A leucine near the end of a helix, just beyond a cluster of glutamates, marked the site that a nanobody was modelled against on CheD, a probable chemoreceptor glutamine deamidase from bacteria. Nothing was measured in the laboratory: all structures and outcomes were computed.

Target sequence: MAKQSINGESATAPCSGDRSKFYLHPGQLFVSPESCAVTTILGSCVSVCLWDPLTEIGGINHFLLPMDVGDDQASLRFGNHAVRELIEEILGLGAEQMRLRAKLFGGACVLEAFRSRENHLGTKNVQIAREVLQAADIPIVGHDVGGDRGRKLIFHTDNGSAWIKQL

Starting nanobody: QVQLVESGGGLVQAGGSLRLSCAASGFTSSIKGVAWYRQAPGKEREWVAAIQSRNGGTKYADSVKGRFTISRDNAKNTVYLQMNSLKPEDTAVYYCYVKEGGEYWGQGTQVTVSA

This is the structural model for those sequences.
């Protein structure tokens, strides 16, 4: 299957230029004032990508579950906390909320046994990300969510460029 | 009580240098990032520079790049803005800013650069 790029066409791997490279593991959050190319692998997990086009400050998370059902653990594995924390860290470096743009990726159902379920884990993860972004009045300007195949994502934190390869 | 206190402003001739300090106190957790802003009379507040705790990364507005340096002393919980080769256009009140649950601004410190 050919690679696909969000917000552009590409038949080849994305050019990251002089950007620092970072691999984002599940449950991690990455925010940088510097231009970075961040790579992550998504199944039912979701990445929210945020950036301010003017300051070029951006970040990305990779959360596994939609909501913390236990005591307040402030865990980045949960979407409700992970998305809010991503927003807070980007704003803390001087990004402006009114300029923030989001892209949303992942949320697949890669296990065949769960594909007939209306509200599988991937769907729940996508929904919590949409809810938190909407509550913060942050527009989602690109997405590639759902389906039954995993994804490799490369995100550039400064300008919001994103490339997806289905796995 | 959370506080941000700027200091180090003053009057300086063009071409001179100043070092601003932003001392933070009362935060219950480590500050993840600090930004400097400035506001000249009659103008909108503008972003100047930021430093991140996670990796020490820094970023500067184009108007100050190469002249200003932001740095941090974790032991003193203080962020500095070294301002070199100052120009009259750098005249403004300078504020430090932190967002950790809420928005926190310092009171500001005046920098005046005379021709």
């Amino acid at each position: 299957m050919a690679k696909q790029s969000i917000n552009g066409e590409s038949a080849t791997a994305p050019c990251s230029g002089d950007r620092s490279k970072f691999y984002l593991h599940p449950g991690q959050l990455f925010v940088s004032p510097e231009s970075c190319a961040v790579t992550t692998i998504l199944g039912s997990c979701v990445s929210v990508c945020l950036w301010d086009p003017l300051t070029e400050i951006g970040g990305i998370n990779h959360f596994l579950l939609p909501m913390d059902v236990g005591d307040d653990q402030a865990s980045l594995r949960f979407g409700n906390h992970a998305v809010r924390e991503l927003i807070e860290e980007i704003l803390g470096l001087g990004a402006e909320q009114m300029r923030l743009r989001a892209k949303l990726f992942g949320g697949a159902c890669v296990l065949e046994a769960f594909r007939s379920r209306e509200n599988h884990l991937g769907t729940k993860n996508v929904q919590i990300a949409r809810e938190v972004l909407q509550a913060a009045d942050i527009p989602i300007v690109g997405h590639d969510v759902g389906g039954d195949r995993g994804r490799k994502l490369i995100f550039h934190t400064d300008n919001g460029s994103a490339w997806i390869k289905q796995l | 009580q959370v506080q941000l206190v700027e200091s180090g402003g003053g009057l300086v001739q063009a071409g001179g240098s100043l070092r601003l300090s932003c001392a933070a106190s009362g935060f219950t957790s480590s500050i993840k990032g600090v930004a400097w802003y400035r506001q000249a009379p009659g103008k909108e507040r503008e972003w100047v520079a930021a430093i991140q705790s996670r990796n020490g990364g820094t970023k500067y507005a184009d108007s100050v790049k190469g002249r200003f340096t932001i740095s941090r002393d974790n032991a003193k919980n203080t962020v500095y803005l070294q301002m070199n080769s100052l120009k009259p256009e750098d005249t403004a009140v300078y504020y430090c800013y932190v967002k950790e649950g809420g928005e926190y601004w310092g009171q500001g410190t005046q920098v005046t650069v005379s021709a």

Numbering runs sequentially along each chain, without an antibody scheme. In the starting model, the binder's Trp47, Ala50 and Gln52 met that leucine, target Leu93, while its Lys32, Arg54 and Lys99 formed salt bridges with the glutamates. A script chose the mutations, and each design was compared with the parent sequence, meaning the best found up to that point.

Lys59Leu, in CDR2, ranked far worse. The lysine had packed against target Pro33 and Ile57, whereas the mutant had no reliable binding pose. Leucine is shorter, branched and uncharged, so the position may have needed lysine's reach or its amino group.

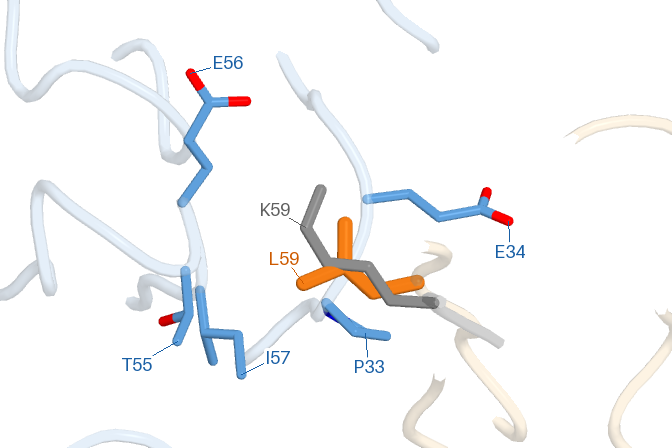
Lys59Leu near target Pro33, Glu34 and Ile57, with the old side chain gray, the new one orange and target residues blue. Throughout, dashed lines are the polar contacts of just the one model drawn; only those that persist from model to model count as bonds in the text.

Gly33Tyr/Gly101Ile ranked lower than the parent sequence. Gly33 in CDR1 had grazed target Gly92 and Leu93, and Gly101 in CDR3 had grazed target Glu88. The mutant could not be placed with confidence. Either bulky replacement might have crowded the helix, but their effects could not be separated.

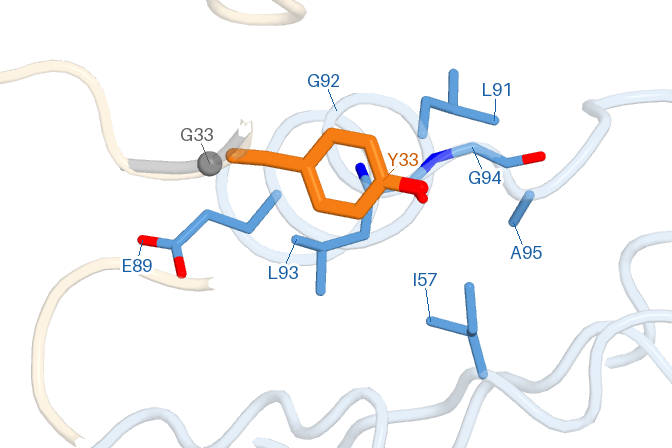
Gly33Tyr, laid onto the parent's pose, near target Glu89, Gly92 and Leu93.

With Gly57Glu/Thr58Asp, the modelled interaction became much weaker. Both CDR2 residues had lain at the edge of target Pro33 and Glu34, and no convincing pose remained. Two new carboxylates close to a glutamate may have been repelled.

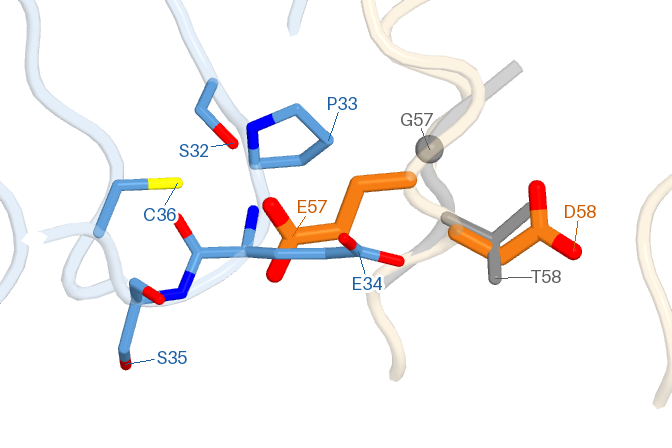
Gly57Glu/Thr58Asp, laid onto the parent's pose, beside target Pro33 and Glu34.

Gly33Leu was predicted to be strongly deleterious. Glycine's slight contact with target Gly92 and Leu93 gave way to an uncertain pose. Because this mutation stood alone, it suggested that the space against the helix could not take a side chain as long as leucine's.

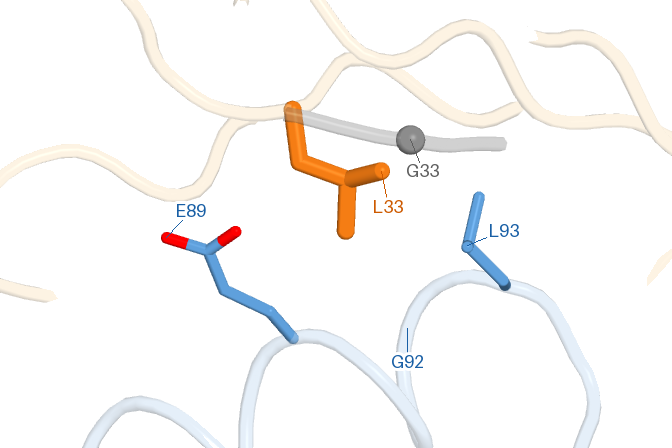
Gly33Leu facing target Glu89, Gly92 and Leu93.

Gly33Pro/Arg54His ranked better and became the parent sequence. The proline packed against target Glu89, Gly92 and Leu93, where glycine had made little contact. In CDR2, His54 gave up arginine's salt bridge to target Glu89 without finding a steady partner, and binder Lys32 stopped packing on that glutamate. A compact ring that filled a shallow space and stiffened CDR1 was the likelier source of the gain, although neither mutation was tested alone.

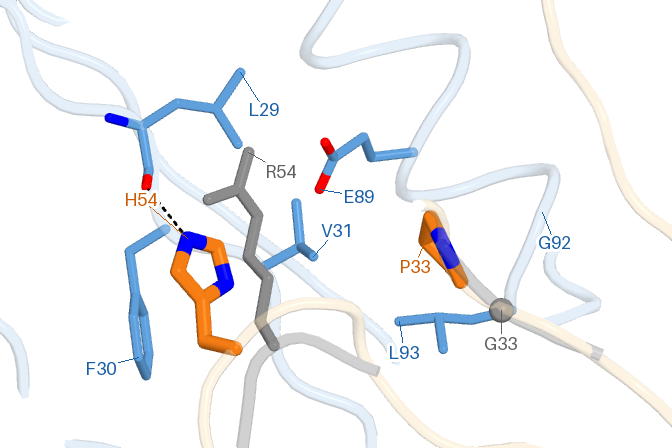
Gly33Pro/Arg54His with target Leu29, Glu89, Gly92 and Leu93.

Ile51Tyr, in CDR2, underperformed by a wide margin in silico. The isoleucine had only brushed target Leu93, so lost contacts did not explain the absence of a dependable pose. This position usually faces the nanobody core, where tyrosine might have disturbed the loop's support.

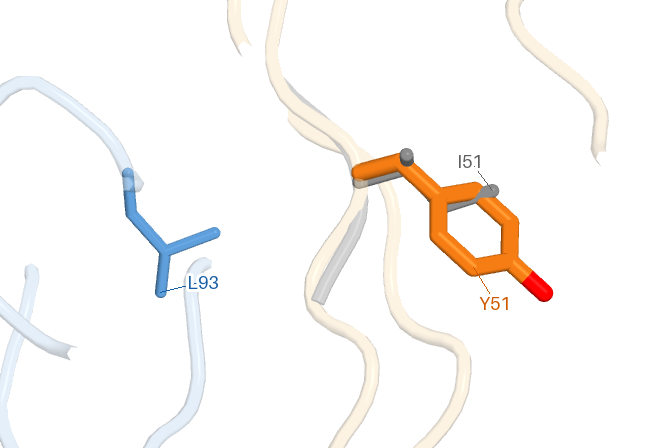
Ile51Tyr, laid onto the parent's pose, near target Leu93.

Pro33Ile/His54Asn/Gly57Ile ranked far lower. In the parent, the proline had fitted against target Glu89, Gly92 and Leu93, while the other two residues had contributed little contact. The mutant had no trustworthy pose. Branched isoleucine at position 33 could have repeated the difficulty seen with leucine, but three simultaneous changes left the cause open.

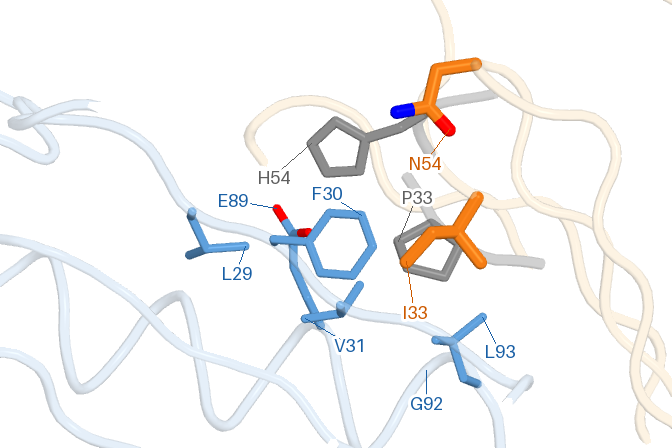
The Pro33Ile and His54Asn mutations near target Leu29, Glu89, Gly92 and Leu93.

Gln52Ser was predicted to be beneficial and was carried forward. In this parent, the CDR2 glutamine had packed only on target Pro33. Serine kept that contact and also met target Leu93, while binder Asn55 came to rest on target Phe30. The smaller side chain probably let the loop settle closer.

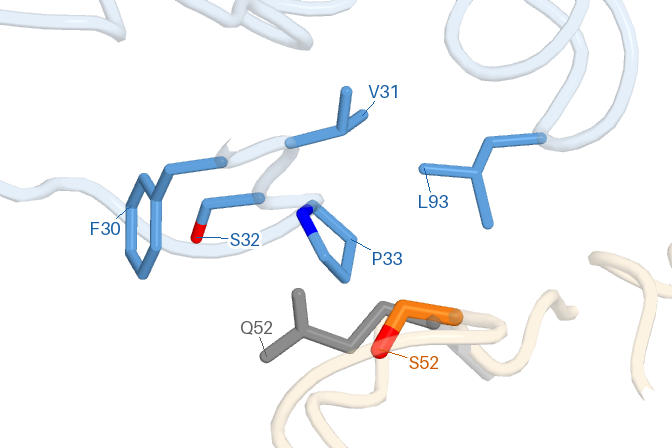
Gln52Ser among target Phe30, Val31, Pro33 and Leu93.

Val34Phe/His54Arg/Gly57Ile made the modelled interaction much stronger, giving a new parent sequence. Ile57 packed across target Phe22, Phe30, Ser32, Pro33 and Glu34, a partly aromatic surface that glycine had left largely uncovered. The restored Arg54 regained its salt bridge to target Glu89 and lay against target Leu29. Binder Lys59 also gained a hydrogen bond to the backbone of target Pro33 and packing on Glu34. In CDR1, Phe34 remained marginal to the interface, like valine before it.

Hydrophobic burial and charge pairing were both plausible contributors, but no mutation could be credited individually. The result did suggest that Ile57 had not been the problem in the earlier triple mutant.

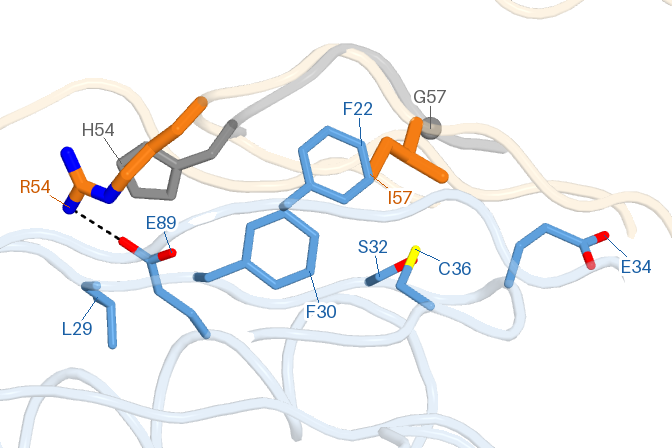
Gly57Ile and His54Arg with target Phe22, Leu29, Phe30, Glu34 and Glu89.

Asn55Asp was predicted to be neutral, and the parent sequence was retained. Both CDR2 side chains packed on target Phe30. They are nearly identical in shape, so this contact seemed to depend little on charge.

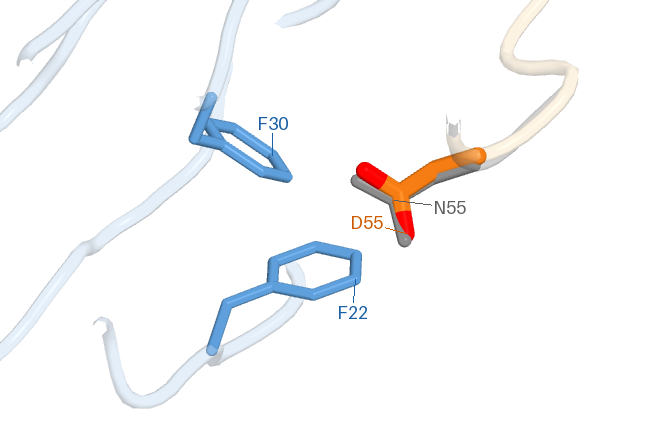
Asn55Asp beside target Phe22 and Phe30.

Ala50Gly/Ile57Val/Thr58Asp ranked much worse. Gly50 lost alanine's packing on target Leu93, Val57 met only target Pro33 and Leu93 and left the phenylalanines, and Asp58 had no steady contact. The pose shifted: binder Pro33 left target Gly92 and Leu93 for Glu88, and the hydrogen bond from framework Trp47 moved from the backbone of Leu93 to that of Gly92. Trimming two hydrophobic side chains may have loosened the fit, though the aspartate could also have contributed.

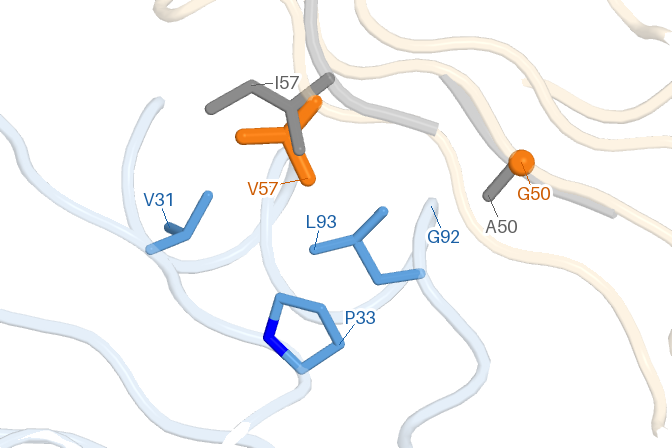
Ile57Val and Ala50Gly, with the old binder laid onto the new pose, near target Val31, Pro33, Gly92 and Leu93.

Lys32Asn greatly weakened the modelled interaction. The CDR1 lysine had formed a salt bridge with target Glu85, and the mutant lacked a credible pose. Asparagine is short and neutral, which suggested that a long, positive side chain mattered opposite this acidic helix.

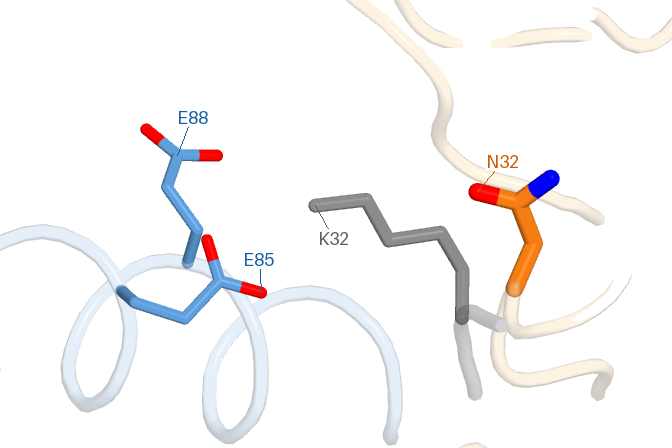
Lys32Asn opposite target Glu85 and Glu88.

Lys59Asn also ranked far below the parent sequence. The lysine had donated hydrogen bonds to the backbones of target Pro33 and Thr55 while packing on Pro33 and Glu34. With asparagine, the pose was unresolved. Since both a hydrophobic and a polar replacement had fared poorly, length and positive charge together offered the simplest explanation.

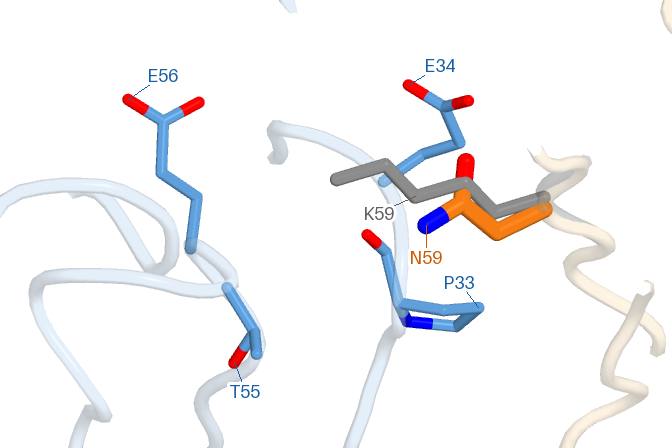
Lys59Asn, laid onto the parent's pose, near target Pro33, Glu34 and Thr55.

Ile57Phe underperformed in silico. Phenylalanine covered the same target residues as isoleucine, but its neighbours paid a price: binder Asn55 lost target Phe30, and binder Lys59 lost its hydrogen bond to target Pro33 and its packing on Glu34. The larger ring apparently held the rest of CDR2 slightly away.

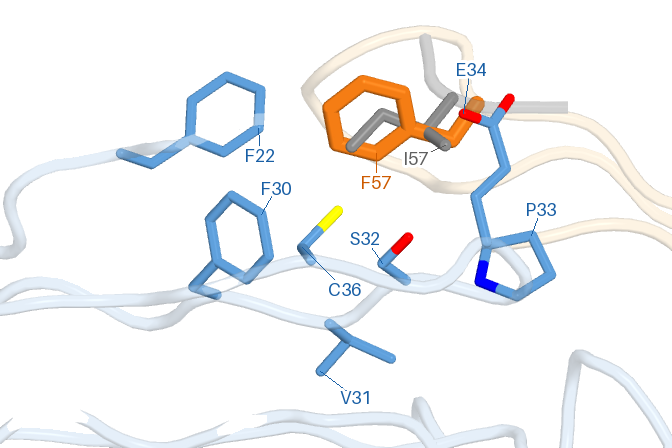
Ile57Phe against target Phe22, Phe30, Ser32, Pro33 and Glu34.

Pro33Gly/Lys59His/Gly101Lys was predicted to be highly deleterious. It replaced the proline that packed on the target helix, the lysine that bonded to the target's loops, and a glycine whose backbone now hydrogen-bonded to target Glu88. No pose was well supported, and any of these changes might have been responsible.

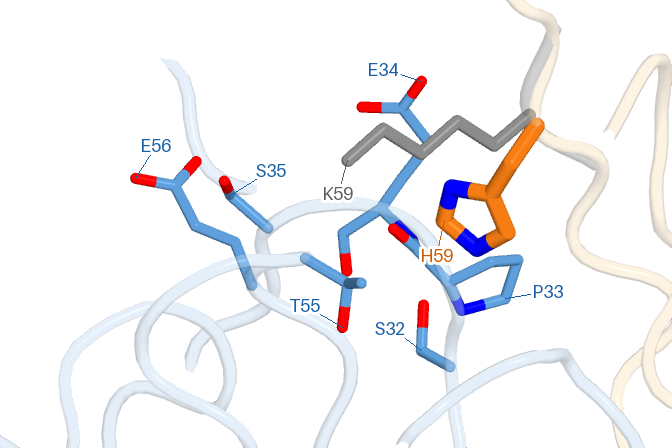
Lys59His, laid onto the parent's pose, near target Pro33, Glu34 and Thr55.

For Ile57Tyr/Lys99Tyr, the modelled interaction was far weaker. Tyr57 kept only target Phe30 and Pro33 from isoleucine's patch, while binder Asn55 and Lys59 lost their packing on target Phe30 and Glu34, respectively. In CDR3, Tyr99 packed on target Glu88 and Leu91 as lysine had, and binder Tyr97 gained a hydrogen bond to the Leu91 backbone. The losses echoed Ile57Phe, pointing to a poor aromatic fit, although removing a positive charge near Glu88 may also have hurt.

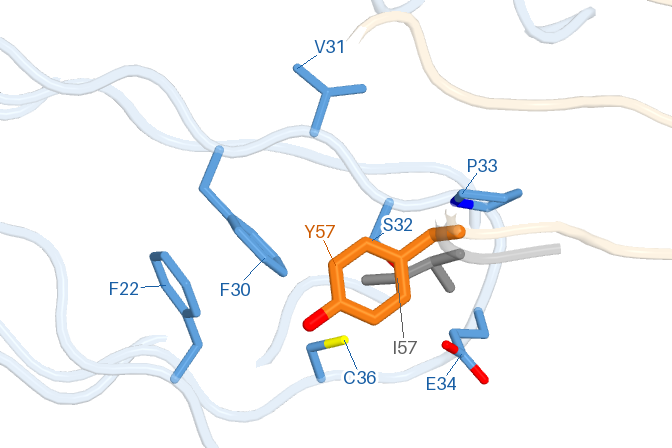
Ile57Tyr against target Phe22, Phe30, Pro33 and Glu34.

The best design overall was the parent sequence produced by Val34Phe/His54Arg/Gly57Ile. It differed from the start by Gly33Pro/Val34Phe/Gln52Ser/Gly57Ile, ranked far higher, and had a confidently predicted interface.

Final nanobody: QVQLVESGGGLVQAGGSLRLSCAASGFTSSIKPFAWYRQAPGKEREWVAAISSRNGITKYADSVKGRFTISRDNAKNTVYLQMNSLKPEDTAVYYCYVKEGGEYWGQGTQVTVSA

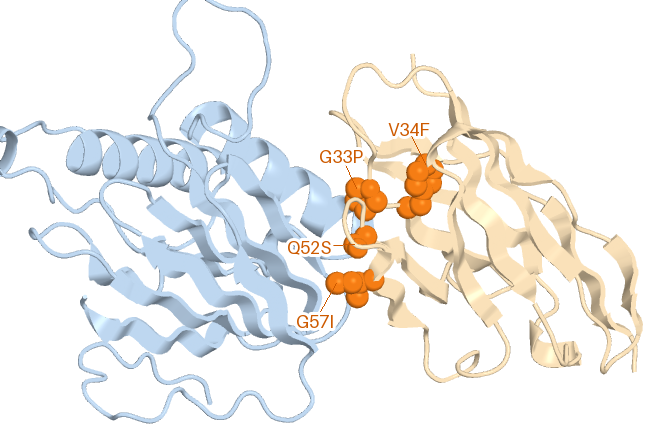
The final complex, with the target pale blue, the binder pale orange and side chains that differ from the start as orange spheres.

Against this target, the predictions favored close hydrophobic packing flanked by long, positive side chains. Around target Gly92 and Leu93, the preferred binder had a compact proline at position 33, alanine at 50 and Trp47 bonded to the target backbone, with a small serine nearby at 52. The patch around target Phe22 and Phe30 was best covered by isoleucine at 57, while position 55 accepted asparagine or aspartate. Along the acidic helix, binder Lys32 paired with Glu85, Arg54 and Ser53 engaged Glu89, and Lys99 and the Gly101 backbone met Glu88. Binder Lys59 reached the backbones of target Pro33 and Thr55.

Single mutations argued most clearly against replacing Lys32 or Lys59, or introducing leucine at 33, tyrosine at 51 or phenylalanine at 57. Combined mutations added more tentative warnings against acidic residues at 57 and 58, smaller residues at 50 and 57, and bulk at 101. Throughout, the models favored side chains that filled the available space without displacing their neighbours' contacts.